# Designing a nanobody against a Roseburia YopX domain

A lone tryptophan sat in a strand near the C-terminus of this target, a YopX domain-containing protein from an unclassified Roseburia. The sequence used may be just one domain of that protein.

Target sequence: MKTLGKIAIYQGTEYEFRKKTDGSYALYSDDIKSLEAGFRRISEKEEKFMKIITLDEVEGVFEKETEVIYGGDTFIGSVIQGSKIMLYTRNVPLGQKYNMTMRDKDEFYKYVELKDVDCIVQKWTPCEKIV

Starting nanobody: QVQLQESGGGLVQAGGSLRLSCKASGIAVSTFMMTWYRQAPGKERELVALILTSGNIRTVDSVKGRFTISRDNVQNTVYLEMNNLKPEDTAVYYCNANRVKDGLNYWGQGTQVTVSS

Predicted starting complex, target first:
Amino acid sequence: MKTLGKIAIYQGTEYEFRKKTDGSYALYSDDIKSLEAGFRRISEKEEKFMKIITLDEVEGVFEKETEVIYGGDTFIGSVIQGSKIMLYTRNVPLGQKYNMTMRDKDEFYKYVELKDVDCIVQKWTPCEKIV
Amino acid sequence: QVQLQESGGGLVQAGGSLRLSCKASGIAVSTFMMTWYRQAPGKERELVALILTSGNIRTVDSVKGRFTISRDNVQNTVYLEMNNLKPEDTAVYYCNANRVKDGLNYWGQGTQVTVSS
């Protein structure tokens, strides 16, 4: 499941949504079951699938943001990898409080165990413009 | 031209109920994704509930079981039924109409909901 970025609802299922450089629109999946919906495998090494679509085939496009409450503080949840989730914030005091790894001058991240997270809340914002 | 007009807000005691209405003109609500948002003072606007053109709905966890979105295509109106209201539900509630395929996006002016303890 995608934790951050653009998604579209296609035939009742959410998929990662992107506008390709050639101007076409594509859905992406990492689930082999998407082959049954007409997706094509796009990687020899990974479970990655894609389908070219038109905008009238989707019910809606959303910006998805996953919030993670950890230690009573709020972070953006980015990548889930095994039993861990990557916390992300641009809040410098928060990054310092949790001894997070700094990337660039104001981006902080830290992998934490999912079992130690207080809760996960997903936010969906409808996209006003398709880029 | 296109208007979304919210109504049904007001002052209510905790535990009470309100029904918000979003009357549309200039568009058919059945062809848009219709969404209720709310914004409390000093906070960012947040999604509350939405209804897709298919009729499928989504409701955020904080109001699930208490709030219900619905659509009446004959009256061209979207509703938000709010039950068991809490002080933290106090906000301005906005109706939004969005249609991806042609990039249309419309907002109402909002209606105030105030829940007193």
């Amino acid at each position: 499941m995608k934790t951050l970025g653009k998604i579209a609802i296609y035939q009742g299922t959410e998929y990662e949504f992107r506008k390709k450089t050639d101007g076409s629109y594509a859905l992406y999946s990492d689930d082999i079951k998407s082959l049954e919906a007409g997706f094509r495998r796009i990687s020899e090494k990974e479970e990655k699938f894609m389908k070219i679509i038109t905008l009238d085939e989707v019910e809606g496009v959303f910006e998805k943001e996953t919030e993670v409450i950890y230690g009573g503080d709020t972070f953006i949840g980015s990548v889930i990898q095994g039993s861990k989730i990557m916390l992300y914030t641009r809040n410098v005091p928060l990054g310092q409080k949790y001894n997070m790894t700094m990337r660039d001058k104001d981006e902080f991240y830290k992998y934490v165990e999912l079992k130690d997270v207080d809760c996960i809340v997903q936010k969906w914002t409808p996209c006003e413009k398709i880029v | 031209q296109v208007q979304l007009q919210e109504s049904g807000g007001g002052l209510v005691q905790a535990g009470g109920s309100l029904r918000l209405s979003c009357k549309a003109s200039g568009i058919a609500v059945s062809t848009f994704m219709m969404t209720w948002y709310r914004q409390a003072p000093g906070k960012e606007r947040e999604l509350v509930a939405l209804i897709l053109t298919s009729g499928n709905i989504r409701t955020v966890d904080s109001v699930k079981g208490r709030f219900t979105i619905s659509r009446d295509n004959v009256q061209n109106t979207v509703y938000l039924e709010m039950n068991n209201l809490k002080p933290e539900d106090t906000a301005v509630y906005y109706c939004n109409a969005n249609r991806v395929k042609d990039g249309l996006n419309y907002w109402g002016q909002g209606t105030q909901v105030t829940v007193s303890s």

All structures and binding changes here were computed, with each variant judged on its modelled interface, and nothing was measured. Numbering ran sequentially along each chain rather than following an antibody scheme. Every mutation was made in the nanobody, on the running best at the time. The starting design had no reliable placement on the target, so its residues had no contacts to assign.

## CDR2 and CDR3 side chains

The first trial, L52F, replaced a CDR2 leucine with a larger aromatic residue. The nanobody was predicted to bind about the same. It still had no settled position, and the starting design remained the running best.

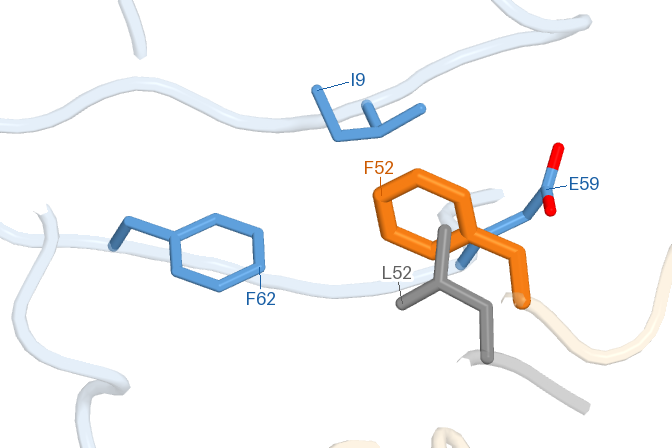
L52F near target Ile9, Glu59 and Phe62, with the old side chain gray, the new one orange and target residues blue. Only one of the repeated predictions is pictured each time, with dashes for its possible hydrogen bonds; the description keeps to bonds found in a majority of the models.

V100F put the same ring in place of a CDR3 valine. Benchmarked against the running best, it ranked about equally for predicted binding. The extra hydrophobic surface produced no definite binding mode, and it was not kept.

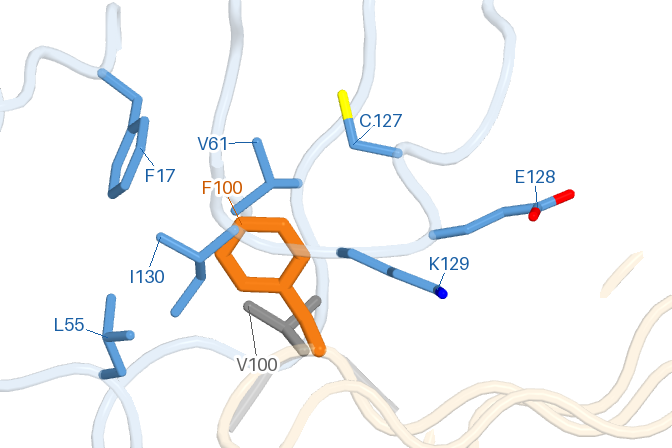
V100F with target Leu55, Val61 and Ile130.

L50Q exchanged another CDR2 leucine for a polar amide. This variant was a weaker predicted binder than the running best. Its placement stayed uncertain, though one possible reason was that glutamine costs more to bury than leucine.

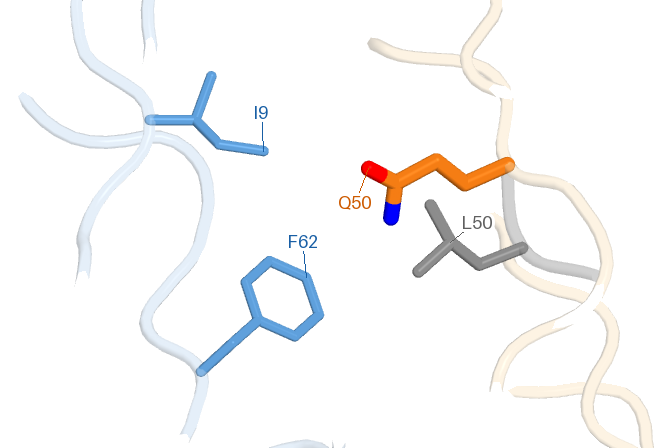
L50Q with target Ile9 and Phe62.

The next trial paired L52R, which added a positive charge to CDR2, with V100I, which added a methyl group to CDR3. Predicted affinity went down. No dependable contacts emerged, and neither mutation could be blamed individually.

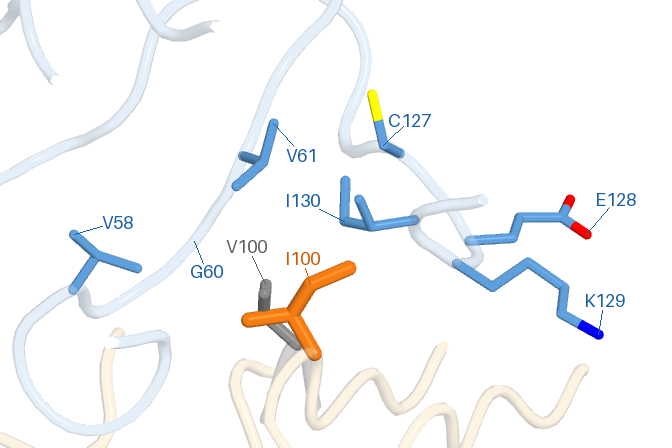
V100I with target Val58, Gly60, Val61 and Ile130.

## CDR1 and the neighbouring loops

M33W replaced a flexible CDR1 methionine, also without a known partner, with the largest side chain. It was predicted to make binding worse. The complex remained ill-defined, so crowding by the rigid indole was only a guess.

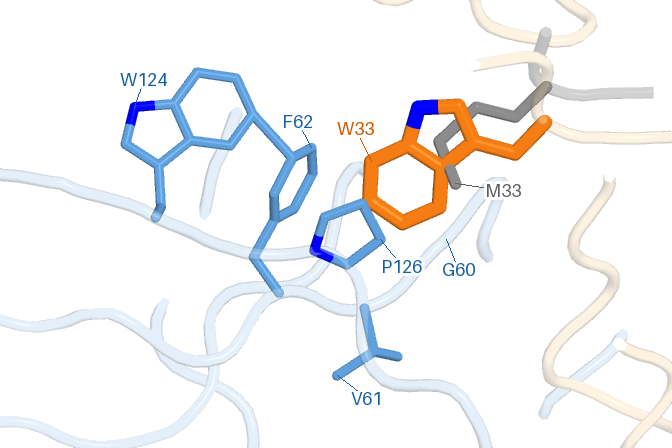
M33W with target Phe62, Trp124 and Pro126.

L52S and G103A came together, making the CDR2 position small and polar while restricting the CDR3 backbone. The pair ranked below the running best for predicted binding. Lost hydrophobic surface or lost flexibility could have mattered, but there was no trustworthy interface to check.

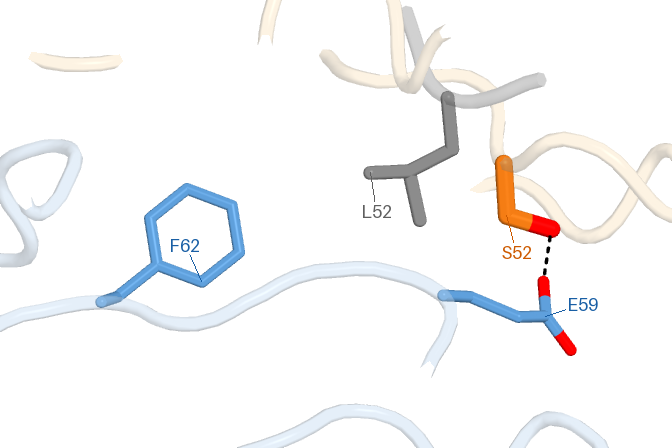
L52S with target Glu59 and Phe62.

M33H tried a smaller, more polar ring in place of the CDR1 methionine. The variant was expected to be a weaker binder than the running best. Like tryptophan, histidine left the nanobody without a clear position.

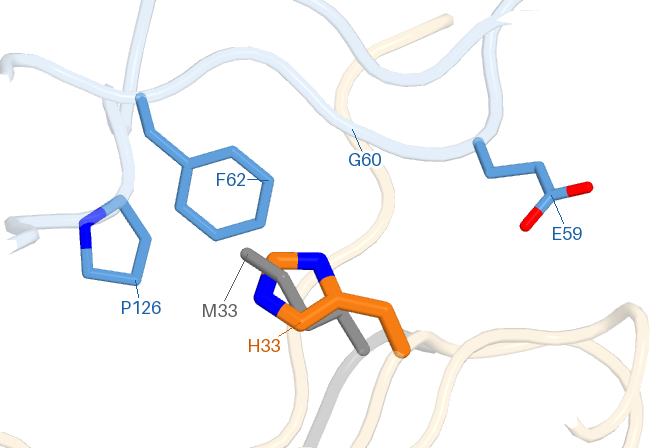
M33H with target Glu59, Gly60, Phe62 and Pro126.

M33V shortened that methionine to a branched aliphatic residue. Predicted affinity stayed roughly flat. Val33 grazed the target's Glu59, Gly60 and Phe62, suggesting that a compact side chain could fit there, but it was not carried forward.

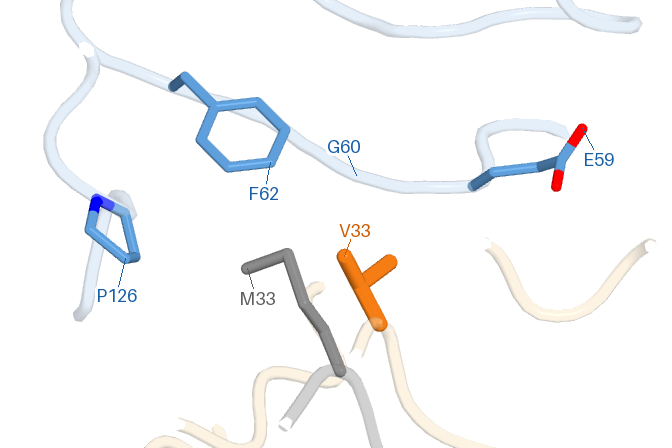
M33V with target Glu59, Gly60, Phe62 and Pro126.

M33F gave the same position a purely hydrophobic ring. The nanobody was predicted to bind worse, and it found no convincing placement. With three different rings unfavorable and valine tolerated, shape looked like a better explanation than polarity.

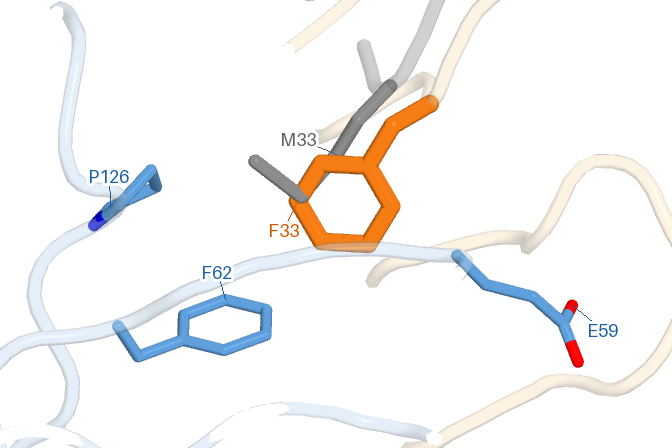
M33F with target Glu59, Phe62 and Pro126.

T35F enlarged a small threonine at the end of CDR1, which likewise had no established contact. Against the running best, it ranked lower for predicted binding. Phenylalanine may have been too bulky, although no reliable complex was available to show a clash.

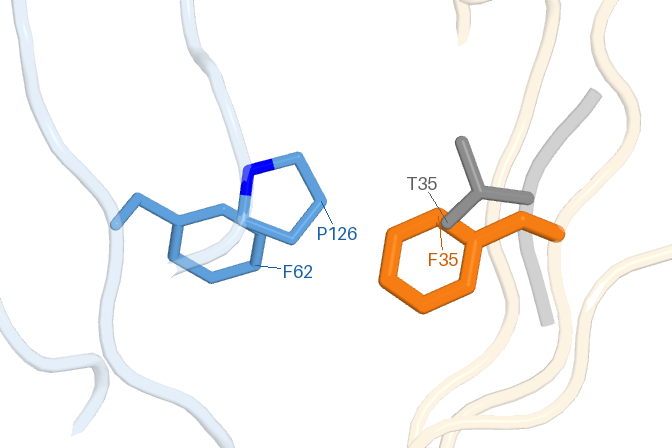
T35F with target Phe62 and Pro126.

R58A and V100G removed a charged side chain from CDR2 and a hydrophobic one from CDR3. The double mutant was a weaker predicted binder. Its position remained unresolved, leaving the two truncations inseparable and the starting design still the running best.

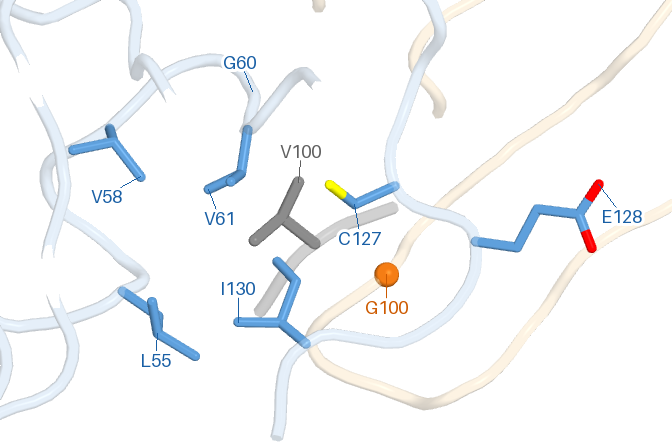
V100G with target Leu55, Val58, Val61 and Ile130.

N98Q lengthened a CDR3 asparagine, again with no assigned partner, by one methylene. Predicted affinity went up, and this became the running best. The nanobody now had a defined position, with Gln98 hydrogen bonding to the backbone of target Cys127. The longer side chain probably let the amide reach a partner that asparagine could not.

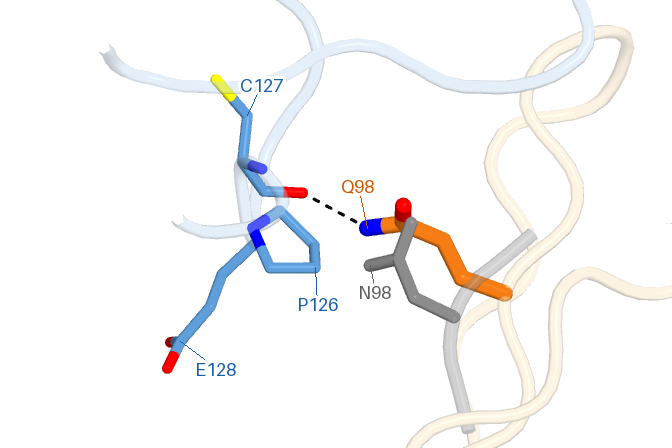
N98Q with target Pro126, Cys127 and Glu128.

## The surface around target Ile9, Glu59 and Phe62

T35L and L52F were then added to the N98Q design. The binder's Thr35 had only brushed target Pro126, while its Leu52 had rested against Ile9 and Glu59. Together the mutations were predicted to make binding worse, and the defined placement was lost. The earlier results for T35F and L52F cast some suspicion on bulk at position 35. However, L52F had been neutral only in a design with no settled interface to disturb, so either could have been responsible.

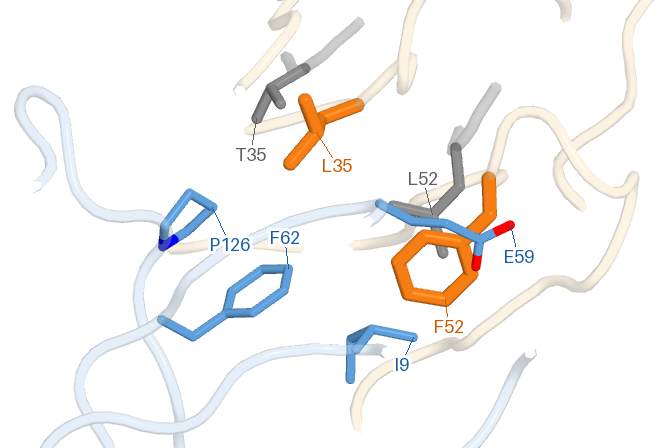
L52F and T35L with target Ile9, Glu59, Phe62 and Pro126.

The following trial combined M33L and N56M. Met33 had lain against target Phe62 and Pro126, whereas Asn56 in CDR2 had no consistent contact. Benchmarked against the running best, the pair ranked higher for predicted binding, and both were kept.

Leu33 packed against Glu59 and Phe62, and Met56 just reached Gly12. The whole nanobody also shifted, bringing framework Tyr37 onto target Phe62 and Thr125. That came with apparent costs: the binder's Ser54 lost its hydrogen bonds to Glu59, Gln98 lost its bond to Cys127, and framework Glu44 approached the similarly charged target Glu65. Better packing around Phe62 may have outweighed these. Leucine fitted the apparent preference for a non-aromatic residue at 33, but neither mutation was tested alone.

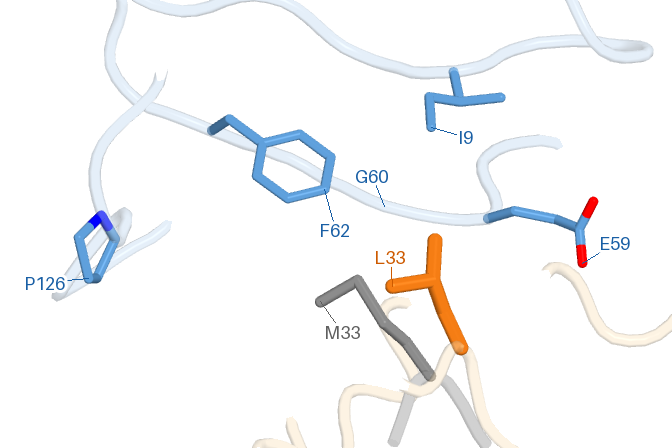
M33L with target Ile9, Glu59, Gly60, Phe62 and Pro126.

R58I replaced a CDR2 arginine that had formed a salt bridge with target Glu14 and leaned on Trp124. The variant was a stronger predicted binder and became the running best. Ile58 made only glancing contact with Ile9. Meanwhile, the binder's Leu33 came off Glu59, and Thr53 lost its hydrogen bonds to that same glutamate. These contacts did not explain the gain. They did suggest that the salt bridge was dispensable, as surface ion pairs competing with water often are.

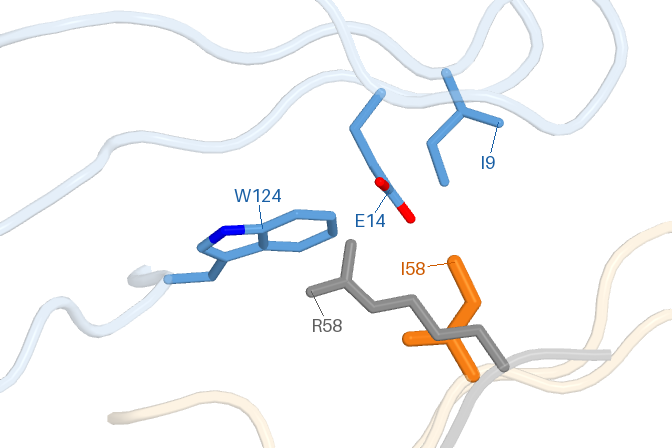
R58I with target Ile9, Glu14 and Trp124.

## CDR3 and the target's Leu55 to Val61 stretch

L52W and V100I enlarged two residues that were already in contact. Leu52 had packed against target Ile9 and Glu59, and Val100 had nestled among Leu55, Val58, Gly60, Val61 and Ile130. Predicted affinity fell sharply, and the nanobody no longer had a credible placement. An indole at 52 or an extra methyl in the close surroundings of 100 could have upset the fit. V100I had now appeared in two unfavorable pairs, but always alongside a change at 52, so the cause stayed open.

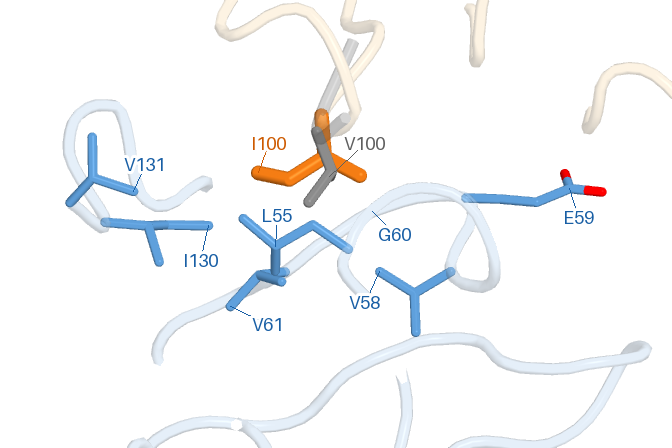
V100I with target Leu55, Val58, Gly60, Val61 and Ile130.

Q98L swapped the CDR3 amide for a hydrocarbon of similar size. In the running best, Gln98 had packed against target Gly60 and Ile130 and hydrogen bonded to the backbone of Val61. The mutation was predicted to make binding far worse.

Leu98 touched Glu128 instead, and the nanobody moved. Its Leu47 gained contact with target Pro126 and its Ser54 regained hydrogen bonds to Glu59, but Tyr37 lost Phe62, Thr125 and Pro126. Since asparagine had also fared worse than glutamine, this position probably needed both reach and a hydrogen bonding group.

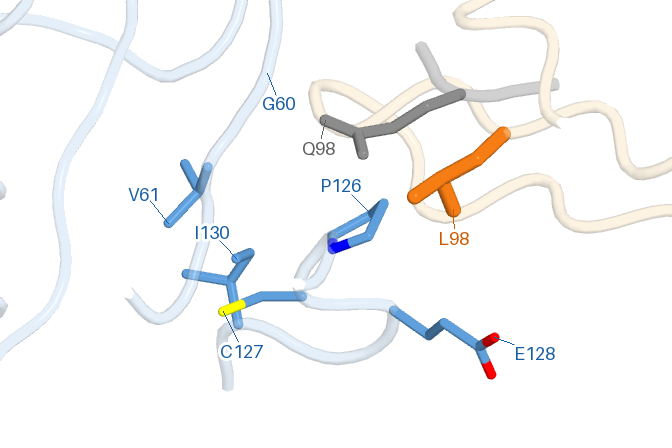
Q98L with target Gly60, Val61, Glu128 and Ile130.

## The complete interface

The best design overall carried M33L, N56M, R58I and N98Q. Its predicted binding was far better than that of the start, although the modelled interface was only moderately confident.

Final nanobody: QVQLQESGGGLVQAGGSLRLSCKASGIAVSTFLMTWYRQAPGKERELVALILTSGMIITVDSVKGRFTISRDNVQNTVYLEMNNLKPEDTAVYYCNAQRVKDGLNYWGQGTQVTVSS

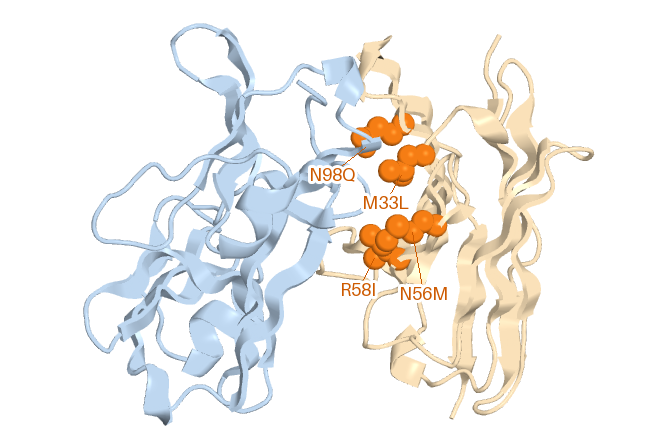
The whole final complex, with the target pale blue, the binder pale orange and the side chains that differ from the start as orange spheres.

The predictions favored hydrophobic cover for target Phe62, supplied by the binder's Leu33, Tyr37, Leu47 and Leu50. Leu50 and Leu52 also covered target Ile9. In CDR3, they favored glutamine at 98, whose amide could reach the target backbone, while the small hydrophobic Val100 filled the patch formed by Leu55, Val58, Gly60, Val61 and Ile130.

The framework carried much of the remaining interface, though it was never mutated. The binder's Tyr37, Arg45 and Trp107 gathered around target Pro126, Leu47 made a backbone hydrogen bond with Trp124, and Glu46 formed a salt bridge with Lys123. Two like-charge pairings remained untested: binder Lys43 near target Lys123, and binder Glu44 near target Glu65.

The predictions argued against rings at binder positions 33 and 35, glutamine at 50 and leucine at 98, and no change tried at 52 or 100 brought a gain. They preferred isoleucine to arginine at 58, and accepted the loss of polar contacts to target Glu14 and Glu59. Overall, they favored a binder with compact aliphatic side chains and a framework tyrosine around Phe62, together with a glutamine bonded to the target's backbone.